# Side-chain changes in a minibinder against RcsC

The target was the response regulatory domain of the sensor histidine kinase RcsC from Escherichia coli.

Target sequence: MILVVDDHPINRRLLADQLGSLGYQCKTANDGVDALNVLSKNHIDIVLSDVNMPNMDGYRLTQRIRQLGLTLPVIGVTANALAEEKQRCLESGMDSCLSKPVTLDVIKQTLTLYA

Starting binder sequence: SPALEELRRRLERLRREVERSIREVEASGMEEAVERELRRFLEELLELVEELQRELEANPDDEEAFREGVDIYNAMAELHQRIVERIRAVMAAQ

Folding the sequences together gives this model.
Amino acid sequence: MILVVDDHPINRRLLADQLGSLGYQCKTANDGVDALNVLSKNHIDIVLSDVNMPNMDGYRLTQRIRQLGLTLPVIGVTANALAEEKQRCLESGMDSCLSKPVTLDVIKQTLTLYA
Amino acid sequence: SPALEELRRRLERLRREVERSIREVEASGMEEAVERELRRFLEELLELVEELQRELEANPDDEEAFREGVDIYNAMAELHQRIVERIRAVMAAQ
């Protein structure tokens, strides 16, 4: 079960459909607060989270997940490919960071690594 | 802008291609559970294409929305192509 976290309605649904086409089951959340609620109610194996979101961004979400003692893979999705952004992802406790646009091949490769 | 108009044209072409794929699946005679799964993916994709068209129409001067729209379009086109390949594989196995 993969949790997709993105505040953009089209991006959130598209990523869920991409995952479905690869045979994964997923749930969705529209920000970090919603994601924590989904995590509290469901068994989630991997989190795919956009880093830039209102209310609670992907960095804050990841920090909160780690503060709760959860060790599941958290994979960030960012529009910014710069090394500084990727370093910030890792410092927040994320396991890796993907650059937009996210292709089916990149999704498949990434999930195989953490499955 | 010329770039925005090109994106709008590509989205309309993609919308028509997705609709054609839905009709192909419905007319195919493939196994019912497979048909239902493929049709569900295509109908969801069609809704997303139409939602992006509405978003770009409502925000014609938003440069960030345009850049995101290009990335979303490319991802939708890739997903559609993968579904088309799956349709062809299913029909070849029949």

Every structure and every change in binding described here was computed, and none was measured.

## 1. L48M and D71V

Predicted affinity fell sharply with L48M and D71V, compared with the starting design, which served as the first reference. Binder Leu48 had rested against target Ile10, Arg13 and Leu14, and binder Asp71 against target Pro101. The variant could not be placed reliably on the target, so its contacts were unknown and neither mutation could be blamed alone. Both were discarded.

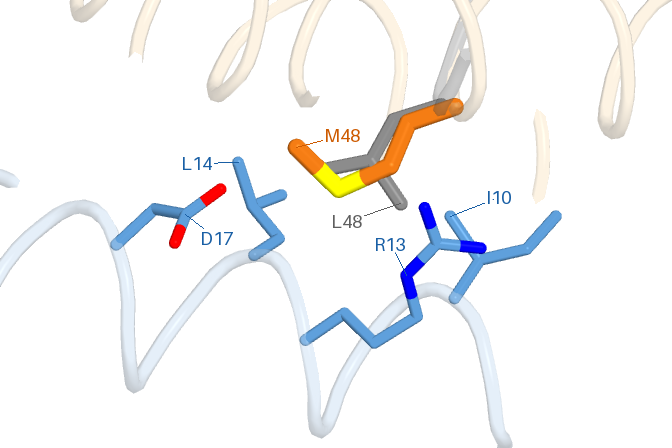
L48M beside target Ile10, Arg13, Leu14 and Asp17, with the old side chain in gray, the new one in orange and target residues in blue. Throughout, dashed lines are the polar contacts of just the one model drawn; the text follows the consensus of the predictions, so the two can differ.

## 2. D71R, E78R and L79T

Together, D71R, E78R and L79T were predicted to be very damaging. In the reference, binder Glu78 hydrogen-bonded to the backbone of target Leu104, and binder Leu79 touched target Asp17. Turning two acids into arginines greatly altered the charge of the binder's third helix, a possible cause, but no dependable complex emerged to show it. The starting design stayed.

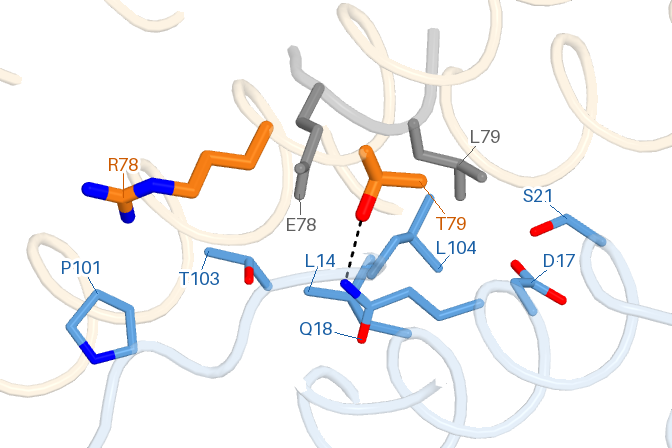
L79T and E78R with target residues including Asp17, Thr103 and Leu104.

## 3. D71K and R82I

With D71K and R82I, computed binding went far down, and the pair was dropped. Binder Asp71 and Arg82 had met target Pro101 and Leu104, respectively. Isoleucine might seem a natural partner for a leucine, but it has much less reach than arginine. Its effect could not be separated from the charge reversal at 71, and the new arrangement was uncertain.

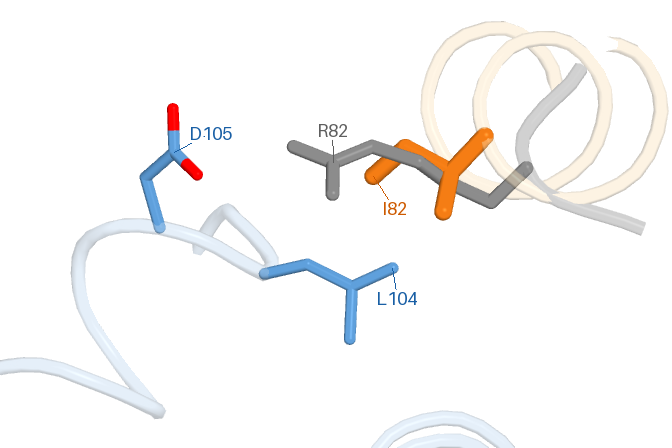
R82I near target Leu104 and Asp105.

## 4. E44R, I72T and E78D

Predicted affinity rose with E44R, I72T and E78D, and this variant became the reference. Binder Glu44 had paired with target Arg13 while sitting close to the like charge of target Asp17; Arg44 formed a salt bridge with Asp17 instead. Binder Thr72 exchanged isoleucine's contact with target Ile10 for a hydrogen bond to target Asn11. The shorter Asp78 still touched target Thr103 and kept the hydrogen bond to the Leu104 backbone.

Elsewhere, binder Glu55 gained a hydrogen bond to target His8, and binder Asp71 and Asn74 reached target Lys100 and Pro101, respectively. Binder Glu47 lost its salt bridge to target Arg13. Better polar pairing plausibly helped, though no single mutation could take the credit.

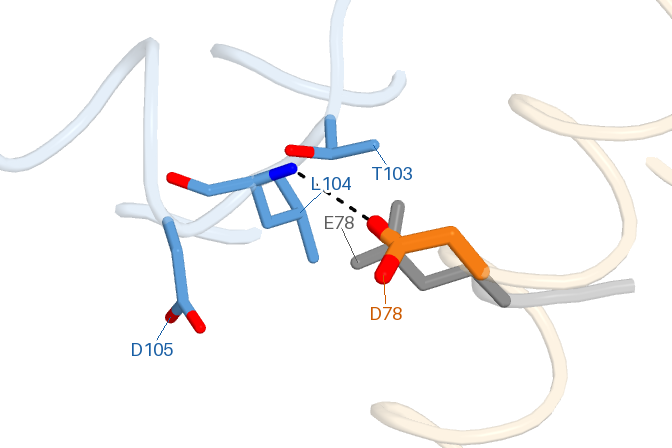
E78D alongside target Thr103, Leu104 and Asp105.

## 5. D71K, D78E and R82A

The combination of D71K, D78E and R82A made predicted binding much weaker than in the new reference, which was kept. Binder Asp71 had lain against target Lys100 and Pro101, while binder Arg82 touched target Leu104 and paired with Asp105. A lysine facing a lysine and the loss of arginine's contacts were both plausible costs, but the modelled complex was too uncertain to confirm either.

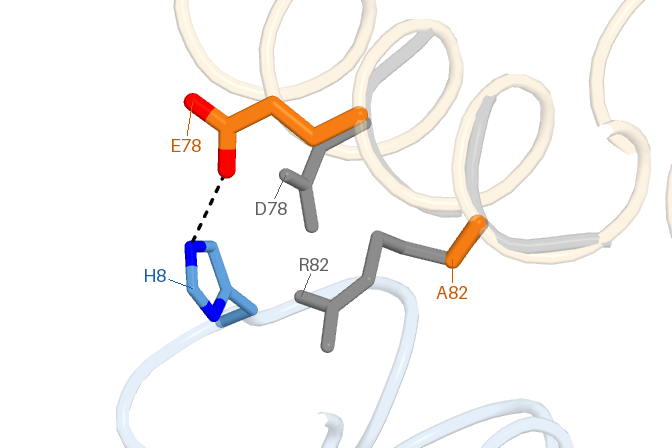
D78E and R82A, with the old binder superimposed on the new pose and target His8 drawn.

## 6. F41K

On its own, F41K was predicted to be advantageous, and it was carried forward. Binder Phe41, on the second helix, had covered target Gly20 and Ser21, whereas Lys41 only grazed Ser21. The contacts did not explain the gain. Perhaps a flexible, water-friendly side chain suited this edge of the interface better than an aromatic ring.

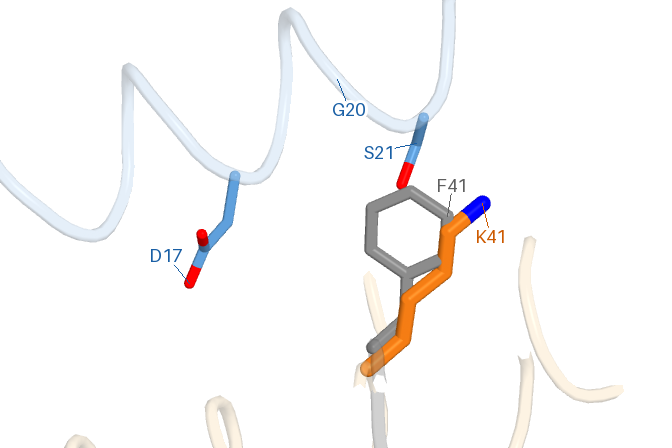
F41K next to target Asp17, Gly20 and Ser21.

## 7. L52Y and D78Y

Computed binding went down steeply with L52Y and D78Y, and neither was kept. Binder Leu52 had lightly brushed target Ile10, and binder Asp78 had bonded to the backbone of target Leu104. Tyrosine may have been too bulky at either site, although there was no trustworthy placement in which to check.

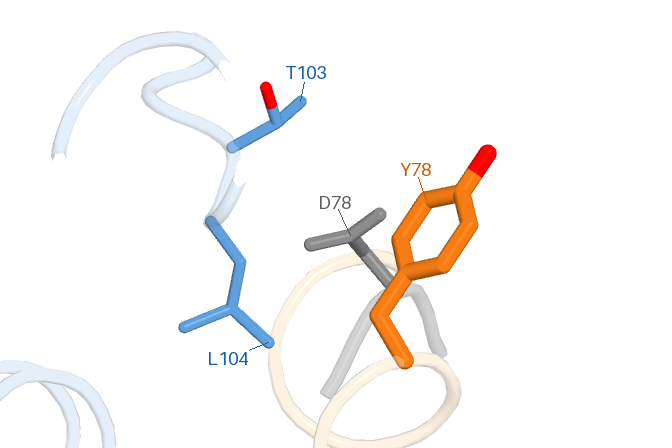
D78Y with target Thr103 and Leu104.

## 8. E51F

The single mutation E51F caused a large fall in predicted affinity and was rejected. Binder Glu51 had touched target Ile10 and formed a salt bridge with target Arg13. Phe51 lay against target Pro9 and Ile10 but could not pair with a charge. Binder Glu47 took up a bridge to Arg13, and binder Glu55 reached Ile10, yet binder Arg44 now sat near Arg13's like charge. The added packing apparently did not make up for the disturbed charge network.

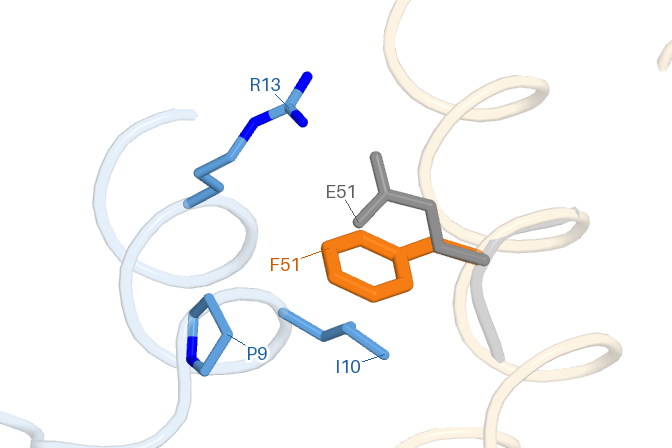
E51F beside target Pro9, Ile10 and Arg13.

## 9. R16A, D78E and R82M

Predicted binding was far weaker with R16A, D78E and R82M, so the reference stood. Binder position 16 made no lasting target contact in either form. Binder Glu78 kept the backbone hydrogen bond but approached the negative charge of target Asp105. Binder Met82 touched target Ser21 and Leu104 but lacked arginine's salt bridge to Asp105. Poorer charge matching there may have contributed, as may the lost contacts of binder Asp71 with target Lys100 and binder Asn74 with target Pro101.

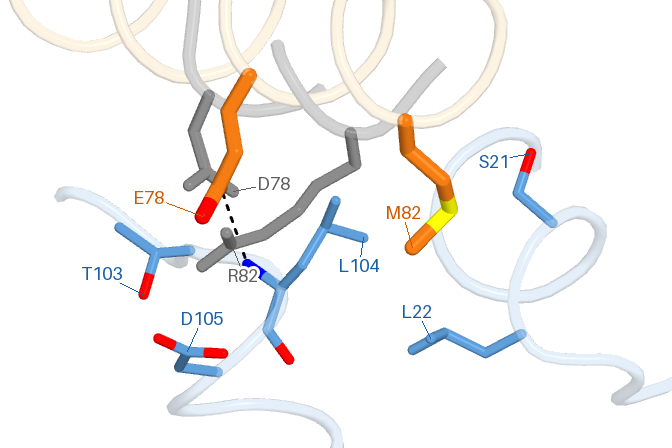
D78E and R82M among target Ser21, Leu22, Thr103, Leu104 and Asp105.

## 10. A75D

A75D was predicted to be severely damaging and was set aside. The methyl group of binder Ala75 had sat just within reach of target Leu14, Gln18, Pro101 and Val102. The variant gave no reliable bound structure, but this snug, largely nonpolar spot probably could not accommodate a larger, charged group.

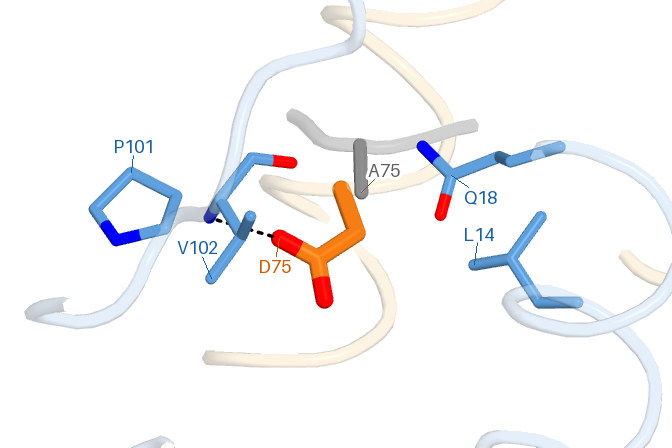
A75D amid target Leu14, Gln18, Pro101 and Val102.

## 11. E68D and N74V

With E68D and N74V, computed binding went up, and both entered the reference. Binder Glu68 had only skimmed target His8 and Lys100. Asp68, though shorter, made a hydrogen bond to target Asn11 and a salt bridge with Lys100, suggesting that the placement of the acid mattered more than its reach. Binder Val74 leaned on target Pro101, as asparagine had. This variant alone could not divide the credit.

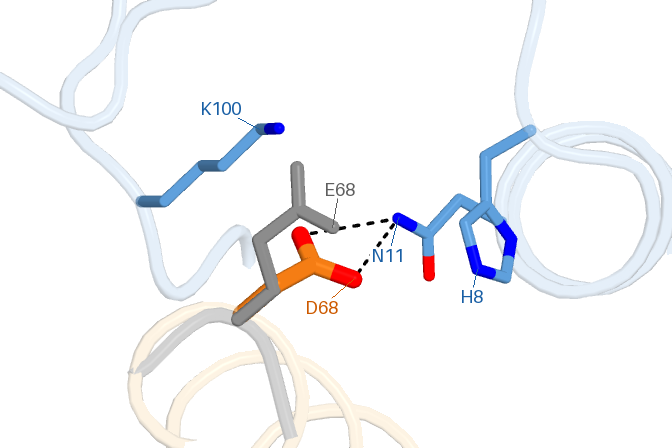
E68D near target His8, Asn11 and Lys100.

## 12. V74N

The reversion V74N was predicted to be tolerated, with binding about unchanged, and the reference kept Val74. Either side chain touched target Pro101. Binder Glu55 and Glu64 gained contacts with target His8 and Asn52, respectively, while binder Arg82 neared the like charge of target Lys108. Since undoing N74V made so little difference, E68D probably accounted for the preceding gain.

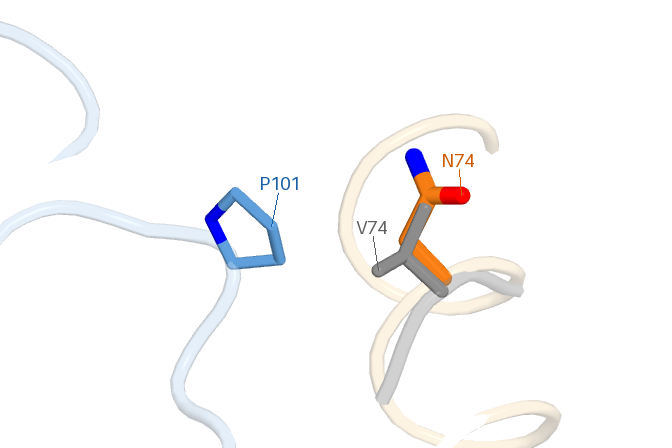
V74N against target Pro101.

## 13. L52V and A75N

Pairing L52V with A75N lowered predicted affinity greatly, and both were dropped. Binder Leu52 had rested on target Ile10, which the shorter valine might not reach. Asparagine at binder position 75 added bulk without charge, so size may have been a problem it shared with aspartate. The second mutation and an unresolved binding mode left that reading tentative.

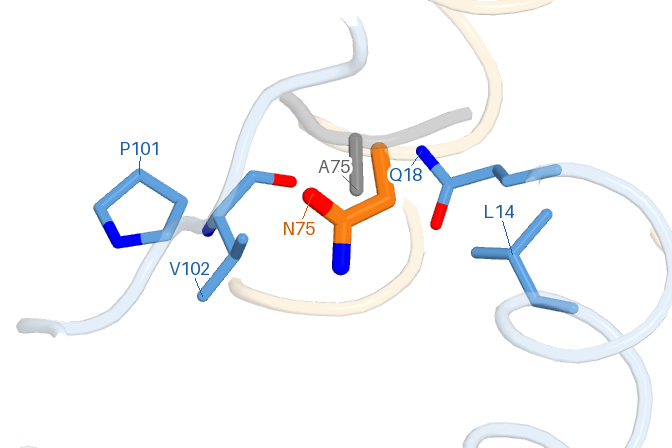
A75N with target Leu14, Gln18, Pro101 and Val102.

## 14. L48R

Predicted binding became much weaker with L48R, which was not retained. Binder Leu48 had nestled among target Ile10, Arg13 and Leu14. Arginine would bring a positive charge to two hydrophobic side chains and another arginine, a likely reason why the variant found no convincing position on the target.

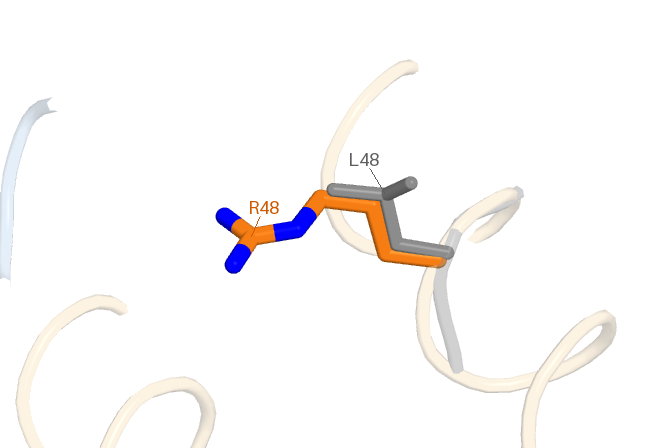
L48R, with the old binder superimposed on the new pose.

## 15. R44K, V74W and A75W

R44K, V74W and A75W were together predicted to be highly damaging, leaving the reference unchanged. Lysine preserved the charge with which binder Arg44 had engaged target Asp17. The tryptophans were more drastic, replacing small side chains beside target Pro101. Crowding at binder position 75 would fit the earlier results there, but the new contacts could not be established.

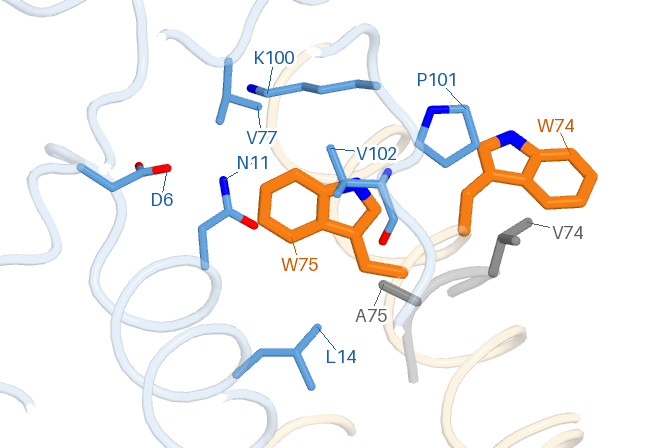
A75W and V74W with target residues including Asn11, Leu14, Lys100, Pro101 and Val102.

## 16. D71K, D78E and R82I

Computed binding went down heavily with D71K, D78E and R82I, and none was adopted. The three original binder residues had lined the target stretch from Lys100 to Leu104, and without them the docking was uncertain. Every variant with a positive residue at 71 had fared badly, consistent with repulsion from target Lys100, although each also carried other mutations.

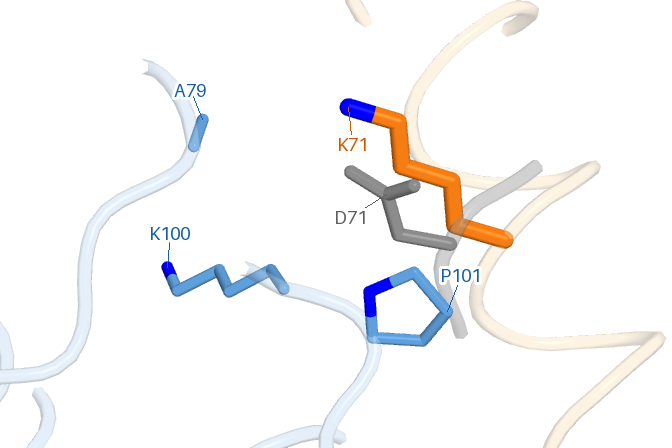
D71K beside target Ala79, Lys100 and Pro101.

## 17. R44E and D71A

Predicted affinity held roughly steady with R44E and D71A, and the reference was retained. Binder Ala71 still touched target Lys100 and Pro101, so those contacts did not require an acid. Binder Glu44 again sat near the like charge of target Asp17, but it and binder Glu47 formed salt bridges with target Arg13. Binder Arg82 also gained a hydrogen bond to the backbone of target Ser21. Position 44 thus seemed able to use either charge, unless the two mutations offset each other.

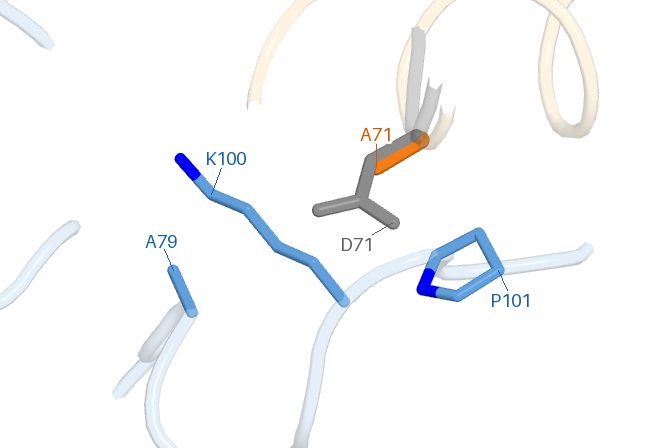
D71A beside target Ala79, Lys100 and Pro101.

## The resulting design

Variant 11 was the best overall, with predicted binding far stronger than that of the starting design. It carried F41K, E44R, E68D, I72T, N74V and E78D.

Final binder sequence: SPALEELRRRLERLRREVERSIREVEASGMEEAVERELRRKLERLLELVEELQRELEANPDDEEAFRDGVDTYVAMADLHQRIVERIRAVMAAQ

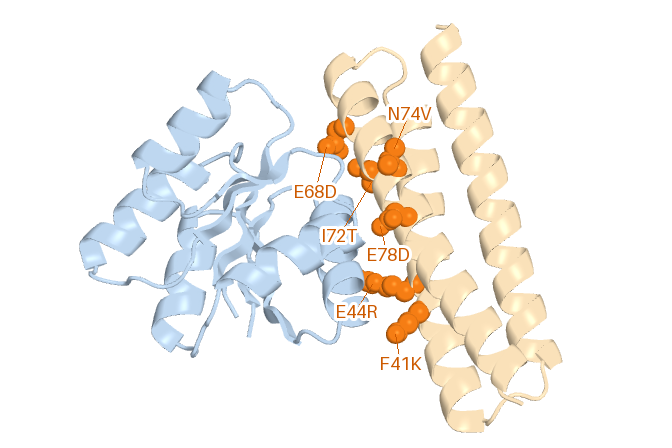
The whole final complex, with the target in pale blue, the binder in pale orange and side chains that differ from the start as orange spheres.

## What the predictions favored

The predictions favored a nonpolar center, with binder Leu48, Leu52 and Met76 covering the patch formed by target Ile10 and Leu14. Beside it they favored a small residue at binder position 75, where every variant with something larger than alanine fared badly.

Around that center, they favored well-placed polar groups. On the binder's second helix, Glu51 paired with target Arg13, Arg44 with target Asp17 and Glu55 with target His8. On the third, Asp68 and Thr72 shared target Asn11, and Asp68 also bridged to target Lys100. A short acid at 78 bonded to the backbone of target Leu104, while the long Arg82 lay against that same residue. At the edge, lysine was preferred to phenylalanine at 41. There was some freedom too: position 74 accepted valine or asparagine, and Glu44 was tolerated together with Ala71.

The clearest things to avoid, each computed as a single mutation, were arginine at 48, aspartate at 75 and phenylalanine in place of the acid at 51. Combined mutations also argued, less directly, against a positive charge at 71, a bulky side chain at 78 and the replacement of Leu52 or Arg82.